# A nanobody at the proline loop of ribosomal protein eL30

A phenylalanine flanked by two prolines marks this site on eL30, a large ribosomal subunit protein from Thermoprotei. The binder is a nanobody, numbered sequentially along its chain rather than by an antibody scheme. Every structure and change in binding here is computed, and none has been measured.

Target sequence: MSSKTVSLDDEIRLLIKTGKVIIGAKRAVRALKIGKAKGVVIADKIPPWIEGDVLYYAKLGGVKVIRYGKTSYELGTTCGKPFPISTIAILDPGESRLLEEGE

Starting nanobody: QVQLQESGGGLVQAGGSLRLSCAASGSISSFNFMGWYRQAPGKEREFVAGIYLGSYILYADSVKGRFTISRDNDTVYLQMNSLKPEDTAVYYCAAALKISGGDGDYKVYWGQGTQVTVSS

The predicted pose of the binder on its target:
């Protein structure tokens, strides 16, 4: 259906609007550990121990890691939150195509 | 108990300037974020500008170069220059305070809004 190019920011906004997410590094890592996360978004230049935990548990669970490419400050503003966001676990992508790729 | 009060809105001609202020009252805490959002009729609220702890500043692309945010303790200001009709909106002050617990839990406070109207 895609008749236009949709930016990563637009896909994240759609995820927040139509899907189900967990915001925050600690909670997101927990969702990965218990197998609830279907994907995870991480901001650029986040603390190495957060990035390490996310990558490790996402690999164990076969969960897609989406790198936002901008800082946690920009990710927070894209999510409509007046605080920085380093990590988002995706429980249900809703109408967002962030997890499309492979079967 | 924390309350945010905006001031400085009004009617201005295109190309003009306005300065918004937002003061926090109530229990005193050092906010990790203070900033501005706006909402035009029939549209979703959008980010305008914000100052984060450590003096990191972000602007929406639509206002870069025209708006300047500054902060003094628990008061945040927005200097709006070269105003355009599309800047017409209710402007809301927002503040966020990090709650203990480690990984980014925040309590968010919103003001009641101040109207900015830019006529052509």
């Amino acid at each position: 259906m895609s008749s236009k190019t949709v930016s990563l920011d637009d896909e994240i906004r759609l995820l927040i609007k139509t899907g189900k997410v967990i915001i925050g590094a600690k909670r997101a890592v927990r969702a990965l550990k218990i197998g609830k996360a279907k994907g995870v978004v991480i901001a650029d230049k986040i603390p190495p121990w957060i990035e390490g935990d996310v990558l490790y548990y996402a690999k164990l669970g076969g969960v897609k890691v989406i790198r936002y490419g901008k800082t946690s400050y920009e990710l927070g503003t894209t999510c409509g939150k007046p605080f920085p966001i380093s990590t988002i676990a995706i429980l249900d992508p809703g109408e967002s195509r962030l997890l499309e790729e492979g079967e | 108990q924390v309350q945010l009060q905006e001031s400085g809105g009004g009617l201005v001609q295109a190309g003009g300037s306005l300065r918004l202020s937002c003061a926090a009252s109530g229990s005193i805490s050092s906010f990790n974020f203070m900033g501005w959002y706006r909402q035009a009729p029939g549209k979703e609220r959008e980010f305008v500008a914000g100052i984060y702890l450590g003096s990191y500043i972000l602007y929406a692309d639509s206002v870069k170069g025209r708006f300047t945010i500054s902060r003094d303790n628990d008061t945040v200001y927005l200097q709006m220059n070269s105003l355009k009709p599309e800047d017409t909106a209710v402007y809301y002050c927002a503040a966020a305070l990090k709650i203990s617990g480690g990984d980014g839990d925040y309590k968010v406070y919103w003001g009641q809004g101040t109207q900015v109207t830019v006529s052509s």

At the start, the nanobody's Phe33, Tyr52, Tyr106 and Val108 cover the target's Pro82–Phe83–Pro84 loop. Its CDR2 loop rests on the helix carrying target Tyr73, while CDR3 reaches target Lys26 and Arg27. Each trial edits the nanobody and is compared with the best version so far, the working design.

## The Tyr73 helix and its neighbours

Q: Do Phe33Tyr and Tyr56Met give the nanobody a tighter hold?

A: Seemingly not; the predicted grip stays similar. Tyr33 in CDR1 still lies against target Pro82, and Met56 in CDR2 takes over the contact with target Tyr73. Neither edit is kept.

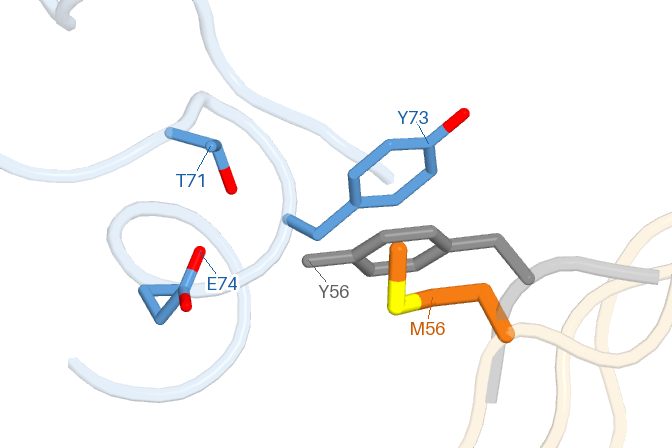
Tyr56Met beside target Thr71, Tyr73 and Glu74, with the old side chain gray, the new one orange and the target's residues blue. Here and below, any dashes link polar atoms that lie close in one sampled model; the text counts only contacts that most of the models share.

Q: What do Tyr52His, Asp103Asn and Val108Gly do to complex formation?

A: They are predicted to disfavour it, and are dropped. His52 hydrogen-bonds to target Tyr73 but gives up Phe83. In CDR3, Asn103 only grazes target Lys26, and Gly108 lacks valine's side chain to cover Pro82 and Phe83. The pose shifts, breaking the salt bridge from framework Glu44 to target Lys17.

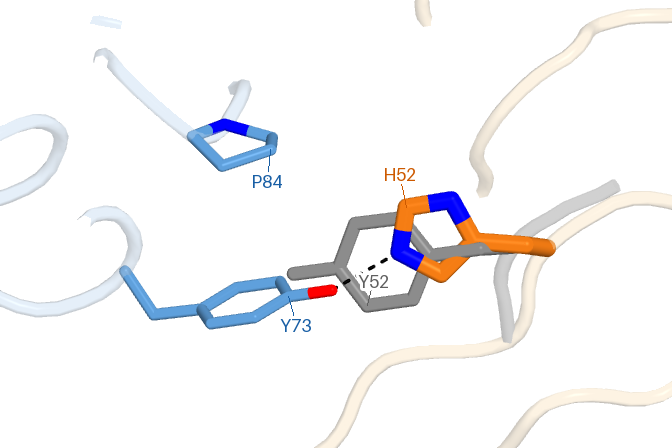
Tyr52His near target Tyr73 and Pro84, with the old binder laid onto the new pose.

Q: Are Leu53Ile, Tyr56Arg and Val108Gly likely to hurt the interaction?

A: Yes, they likely do, so the working design stands. Ile53 loses leucine's faint touch on target Tyr73, and Arg56 hardly reaches that ring. Gly108 again leaves Pro82 and Phe83 thinly covered. Lost packing is a plausible cause, though no single edit can be blamed.

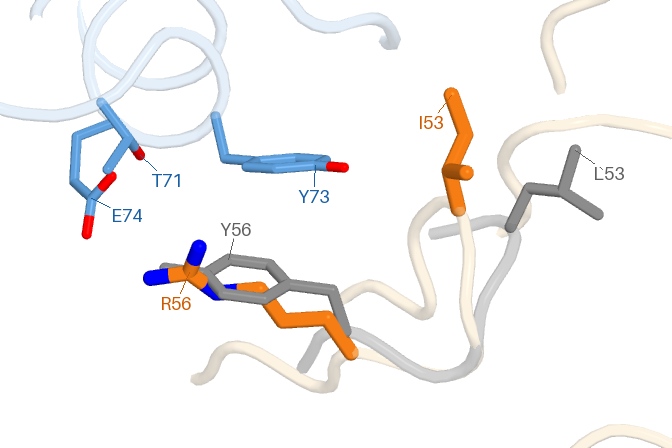
Tyr56Arg and Leu53Ile with target Thr71, Tyr73 and Glu74.

## CDR3, from Lys26 to Phe83

Q: Do Leu53Arg and Gly102Asp leave affinity unchanged?

A: No, predicted affinity increases, and both join the working design. Arg53 only brushes target Tyr73, as leucine does. Where Gly102 has no steady contact, Asp102 leans on target Lys26 and hydrogen-bonds to its backbone. An acid suits this basic patch, although the pairing leaves the credit uncertain.

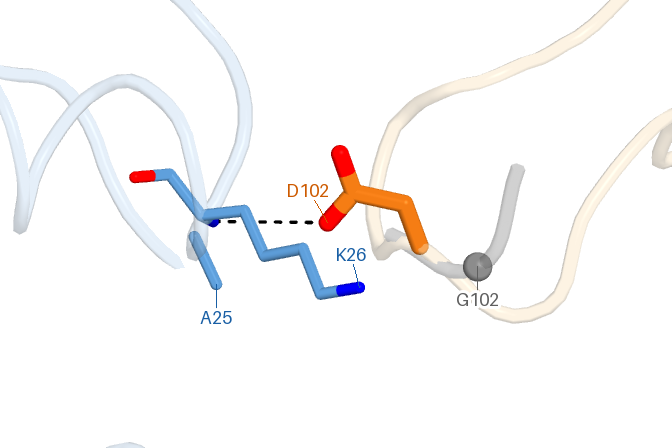
Gly102Asp beside target Ala25 and Lys26.

Q: True or false: Tyr106Gly would boost affinity.

A: False; predicted affinity falls sharply, and the tyrosine stays. Its ring packs against target Phe83 and Pro84, and with glycine the complex cannot be modelled reliably. Aromatic rings pair well with both phenylalanine and proline, so this one probably anchors CDR3.

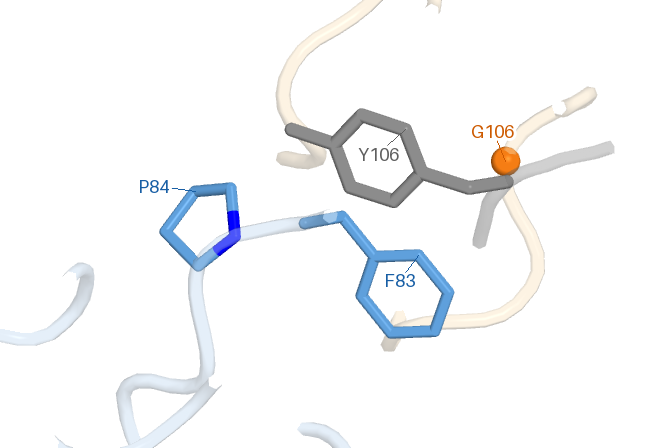
Tyr106Gly beside target Phe83 and Pro84.

## Around nanobody position 52

Q: Does a variant with Phe33Tyr and Tyr52Pro hold on more tightly?

A: Seemingly not; its predicted grip loosens greatly, and it is set aside. Tyr33 keeps the contact with target Pro82. In the working design, Tyr52 spans target Tyr73, Phe83 and Pro84 and hydrogen-bonds to Thr77, while proline reaches only Tyr73. Since Phe33Tyr appears in an earlier neutral pair, proline is the likelier cause.

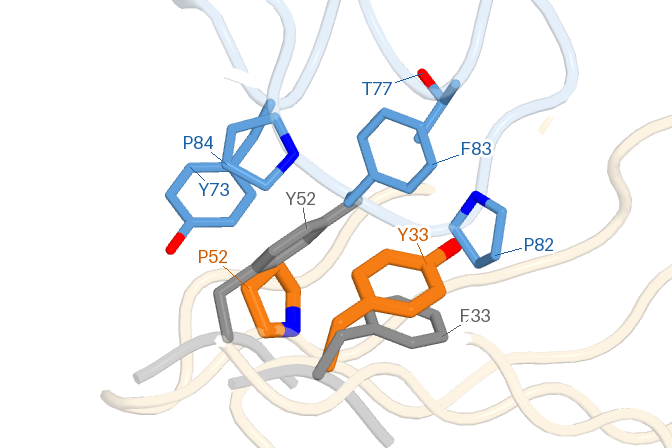
Tyr52Pro and Phe33Tyr with target Tyr73, Thr77, Pro82, Phe83 and Pro84.

Q: How do Tyr52Gly, Asp103Thr and Tyr106Phe affect complex formation?

A: They are predicted to disfavour it strongly, and none is kept. Gly52 retains just a trace of contact with target Tyr73. Asp103 hydrogen-bonds to target Ser86 and rests on Ala25, whereas Thr103 merely skims Ala25. Phe106 preserves the packing on Phe83 and Pro84, which points toward the other two edits.

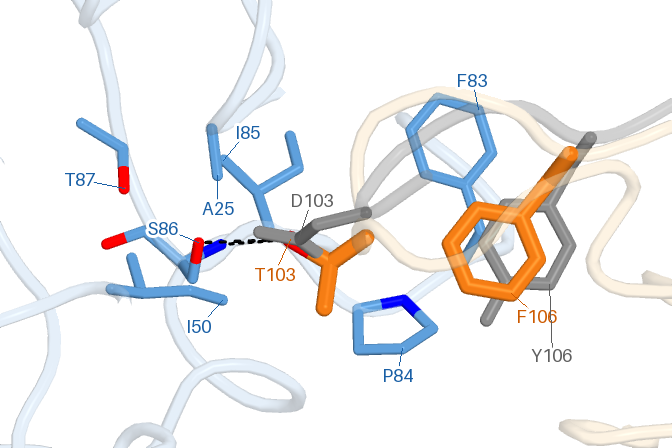
Asp103Thr and Tyr106Phe among target residues including Ala25, Phe83, Pro84 and Ser86.

Q: Would Phe33Leu, Tyr52Asn and Ala96Val hurt the interaction?

A: Yes, they likely would, and they are left behind. Leu33 moves from target Pro82 to Tyr73, while Val96 in CDR3 settles against Pro82. Asn52 hydrogen-bonds to Tyr73 but loses Thr77, Phe83 and Pro84, apparently too short to span helix and loop.

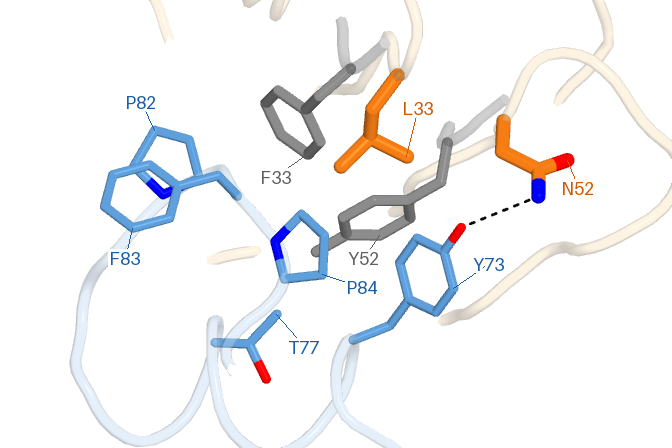
Tyr52Asn and Phe33Leu with target Tyr73, Thr77, Pro82, Phe83 and Pro84.

Q: Does affinity stay intact with Tyr52His, Leu58Phe and Asp102Thr?

A: No, predicted affinity drops, so the working design stands. His52 keeps target Tyr73 and Phe83 but loses Pro84 and Thr77. Phe58 in CDR2 touches Tyr73 without leucine's reach to Glu74, and uncharged Thr102 lets go of Lys26. Any of these losses could contribute.

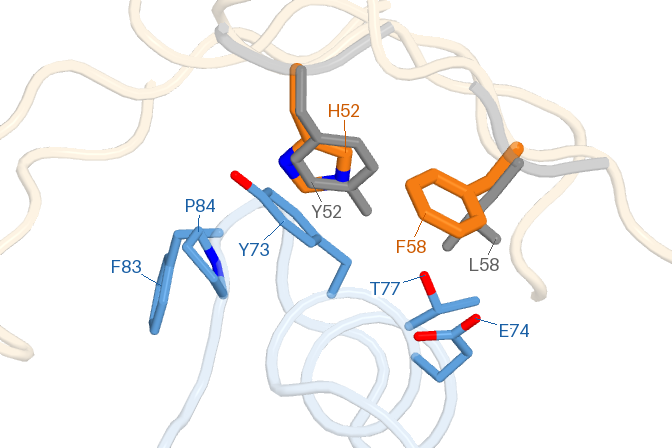
Tyr52His and Leu58Phe with target Tyr73, Glu74, Thr77, Phe83 and Pro84.

## The CDR3 tip and the Gly24–Arg27 stretch

Q: True or false: Ser100Glu would boost affinity.

A: True, predicted affinity goes up, and the edit is carried forward. Neither serine nor glutamate touches the target steadily. Nearby Asp102, however, gains contacts with target Gly24 and Ala25 and a hydrogen bond to the Arg27 backbone. The extra charge may help seat the loop on this basic patch.

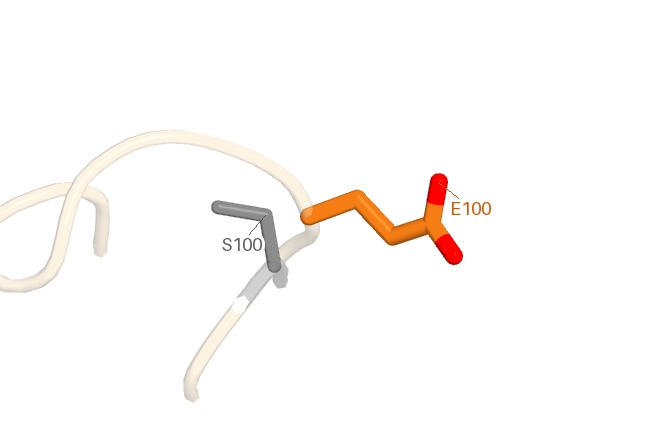
Ser100Glu, with no target residue close enough to be drawn.

Q: Does the Asp102His variant grip more tightly?

A: Seemingly not; the predicted grip is far looser, and aspartate stays. Asp102 now hydrogen-bonds to the backbone of target Ala25, Lys26 and Arg27 and forms a salt bridge with Arg27. Histidine yields no dependable pose. A small carboxylate suits the exposed backbone amides typical of a helix's start, and a bulkier, largely neutral ring probably cannot replace it.

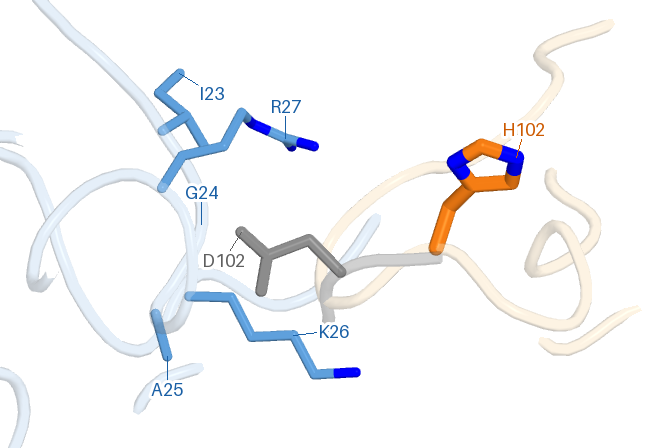
Asp102His near target Ile23 through Arg27, with the variant laid onto the earlier design's pose.

Q: What does Ile99Leu do to complex formation?

A: It is predicted to leave it about the same, and is not adopted here. Neither hydrophobic side chain makes lasting contact with the target from this CDR3 position.

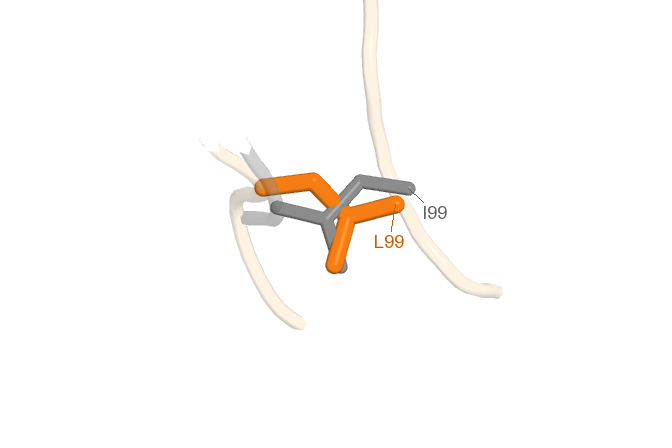
Ile99Leu, with no target residue within drawing distance.

Q: Is Asp102Trp likely to hurt the interaction?

A: Yes, it likely hurts a great deal, and it is discarded. Tryptophan abandons the target's Gly24–Arg27 stretch for Ile50, and the nanobody's Tyr52 slips off Phe83 and Pro84. A new hydrophobic contact seems a poor trade for aspartate's hydrogen bonds and salt bridge.

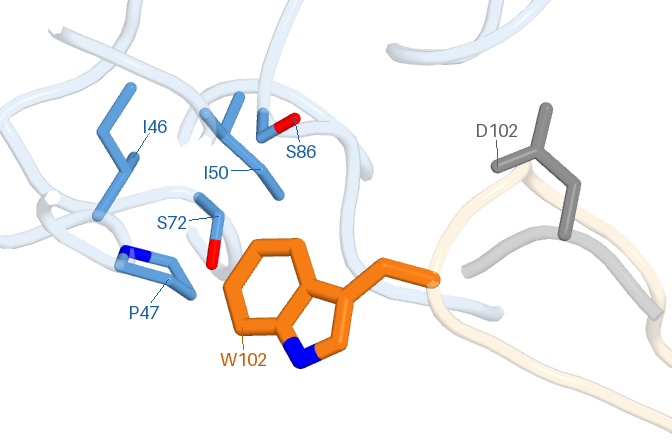
Asp102Trp near target Ile46, Pro47, Ile50, Ser72 and Ser86, with the old binder laid onto the new pose.

Q: Do Tyr52Phe, Asp102Gly and Tyr106Phe leave affinity intact?

A: No, predicted affinity drops steeply, and all are dropped. Both phenylalanines keep the tyrosines' packing, though Phe52 cannot hydrogen-bond to target Thr77. Gly102 loses all steady contact, and neighbouring Asp103 loses hydrogen bonds to target Ala25 and Ser86. Given the single edits at position 102, the missing carboxylate is the leading suspect.

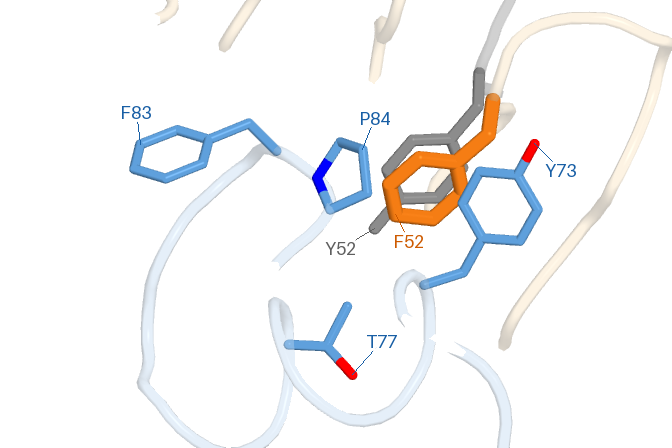
Tyr52Phe with target Tyr73, Thr77, Phe83 and Pro84.

## Across the CDR loops

Q: True or false: Phe33Ser, Tyr56Lys and Ile99Leu would boost affinity.

A: True, predicted affinity goes up, and all three enter the working design. Ser33 trades packing on target Pro82 for a hydrogen bond to its backbone. Lys56 still lies along target Tyr73, and Leu99, neutral alone, stays out of contact.

The nanobody's Tyr37 gains a hydrogen bond to the target's Lys81 backbone, while its Ala94 and Ala96 meet Pro82 and Phe83. A smaller residue 33 may let that loop nestle closer, though no trial isolates it. Tyr52 now touches only Tyr73, so its wider reach appears dispensable in this setting.

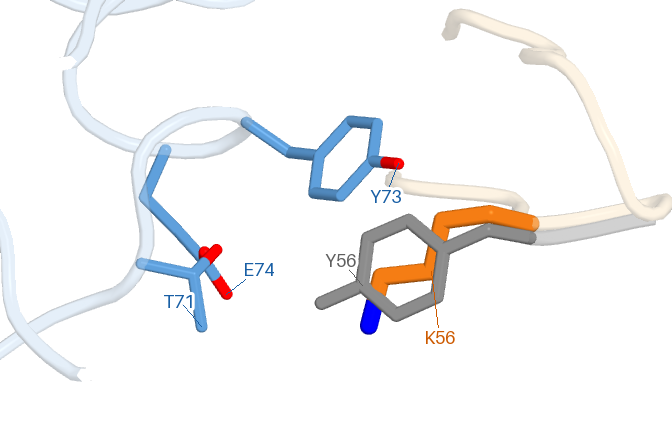
Tyr56Lys beside target Thr71, Tyr73 and Glu74.

Q: Do Tyr52Lys, Asp103Tyr and Tyr106Phe tighten the hold?

A: Seemingly not; the predicted grip weakens drastically, and none is kept. The edits replace the ring on target Tyr73, swap the acid bonded to Ala25 and Ser86 for a bulky ring, and remove a hydroxyl near Phe83. No reliable pose emerges, so contacts cannot apportion the loss.

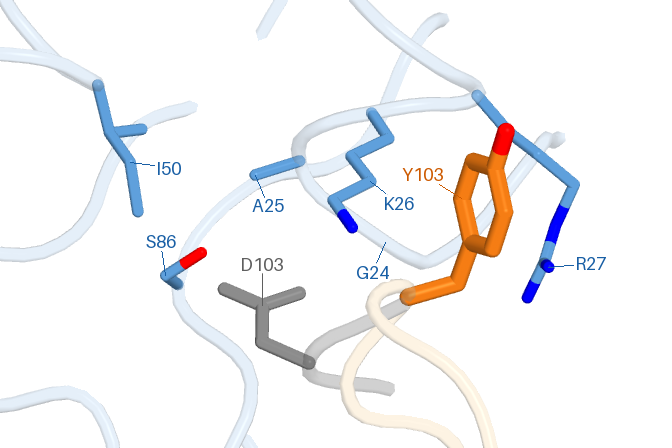
Asp103Tyr near target Gly24 through Arg27, Ile50 and Ser86, with the variant laid onto the earlier design's pose.

## What eL30 asks of a binder

The best design carries Phe33Ser, Leu53Arg, Tyr56Lys, Ile99Leu, Ser100Glu and Gly102Asp. It has a confidently modelled interface and is predicted to bind far better than the start.

Final nanobody: QVQLQESGGGLVQAGGSLRLSCAASGSISSFNSMGWYRQAPGKEREFVAGIYRGSKILYADSVKGRFTISRDNDTVYLQMNSLKPEDTAVYYCAAALKLEGDDGDYKVYWGQGTQVTVSS

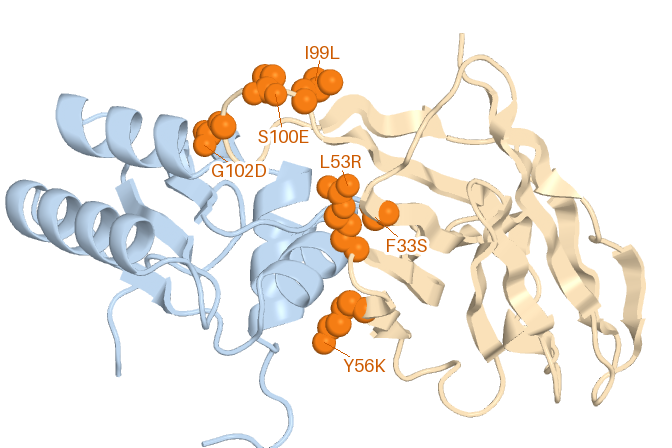
The final complex, with the target pale blue, the binder pale orange and side chains that differ from the start as orange spheres.

The predictions favour an acidic CDR3: Asp102 against the target's Ala25–Arg27 backbone, Asp103 at Ser86, Asp105 paired with Arg27, and Glu100 assisting without direct contact. Over the target's proline loop, they favour a ring at nanobody position 106, hydrophobic support from Val108, and backbone hydrogen bonds from Ser33 and Tyr37.

On the target's Tyr73 helix, they favour keeping Tyr52 and Leu58, while position 56 can take methionine or lysine. The framework's Phe47 on target Thr77 and Glu44 on target Lys17 complete the modelled interface.

The clearest things to avoid are bulky rings at 102 and glycine at 106. Every variant that replaces Tyr52, Asp103 or Val108 is also predicted to bind worse, though always alongside other edits.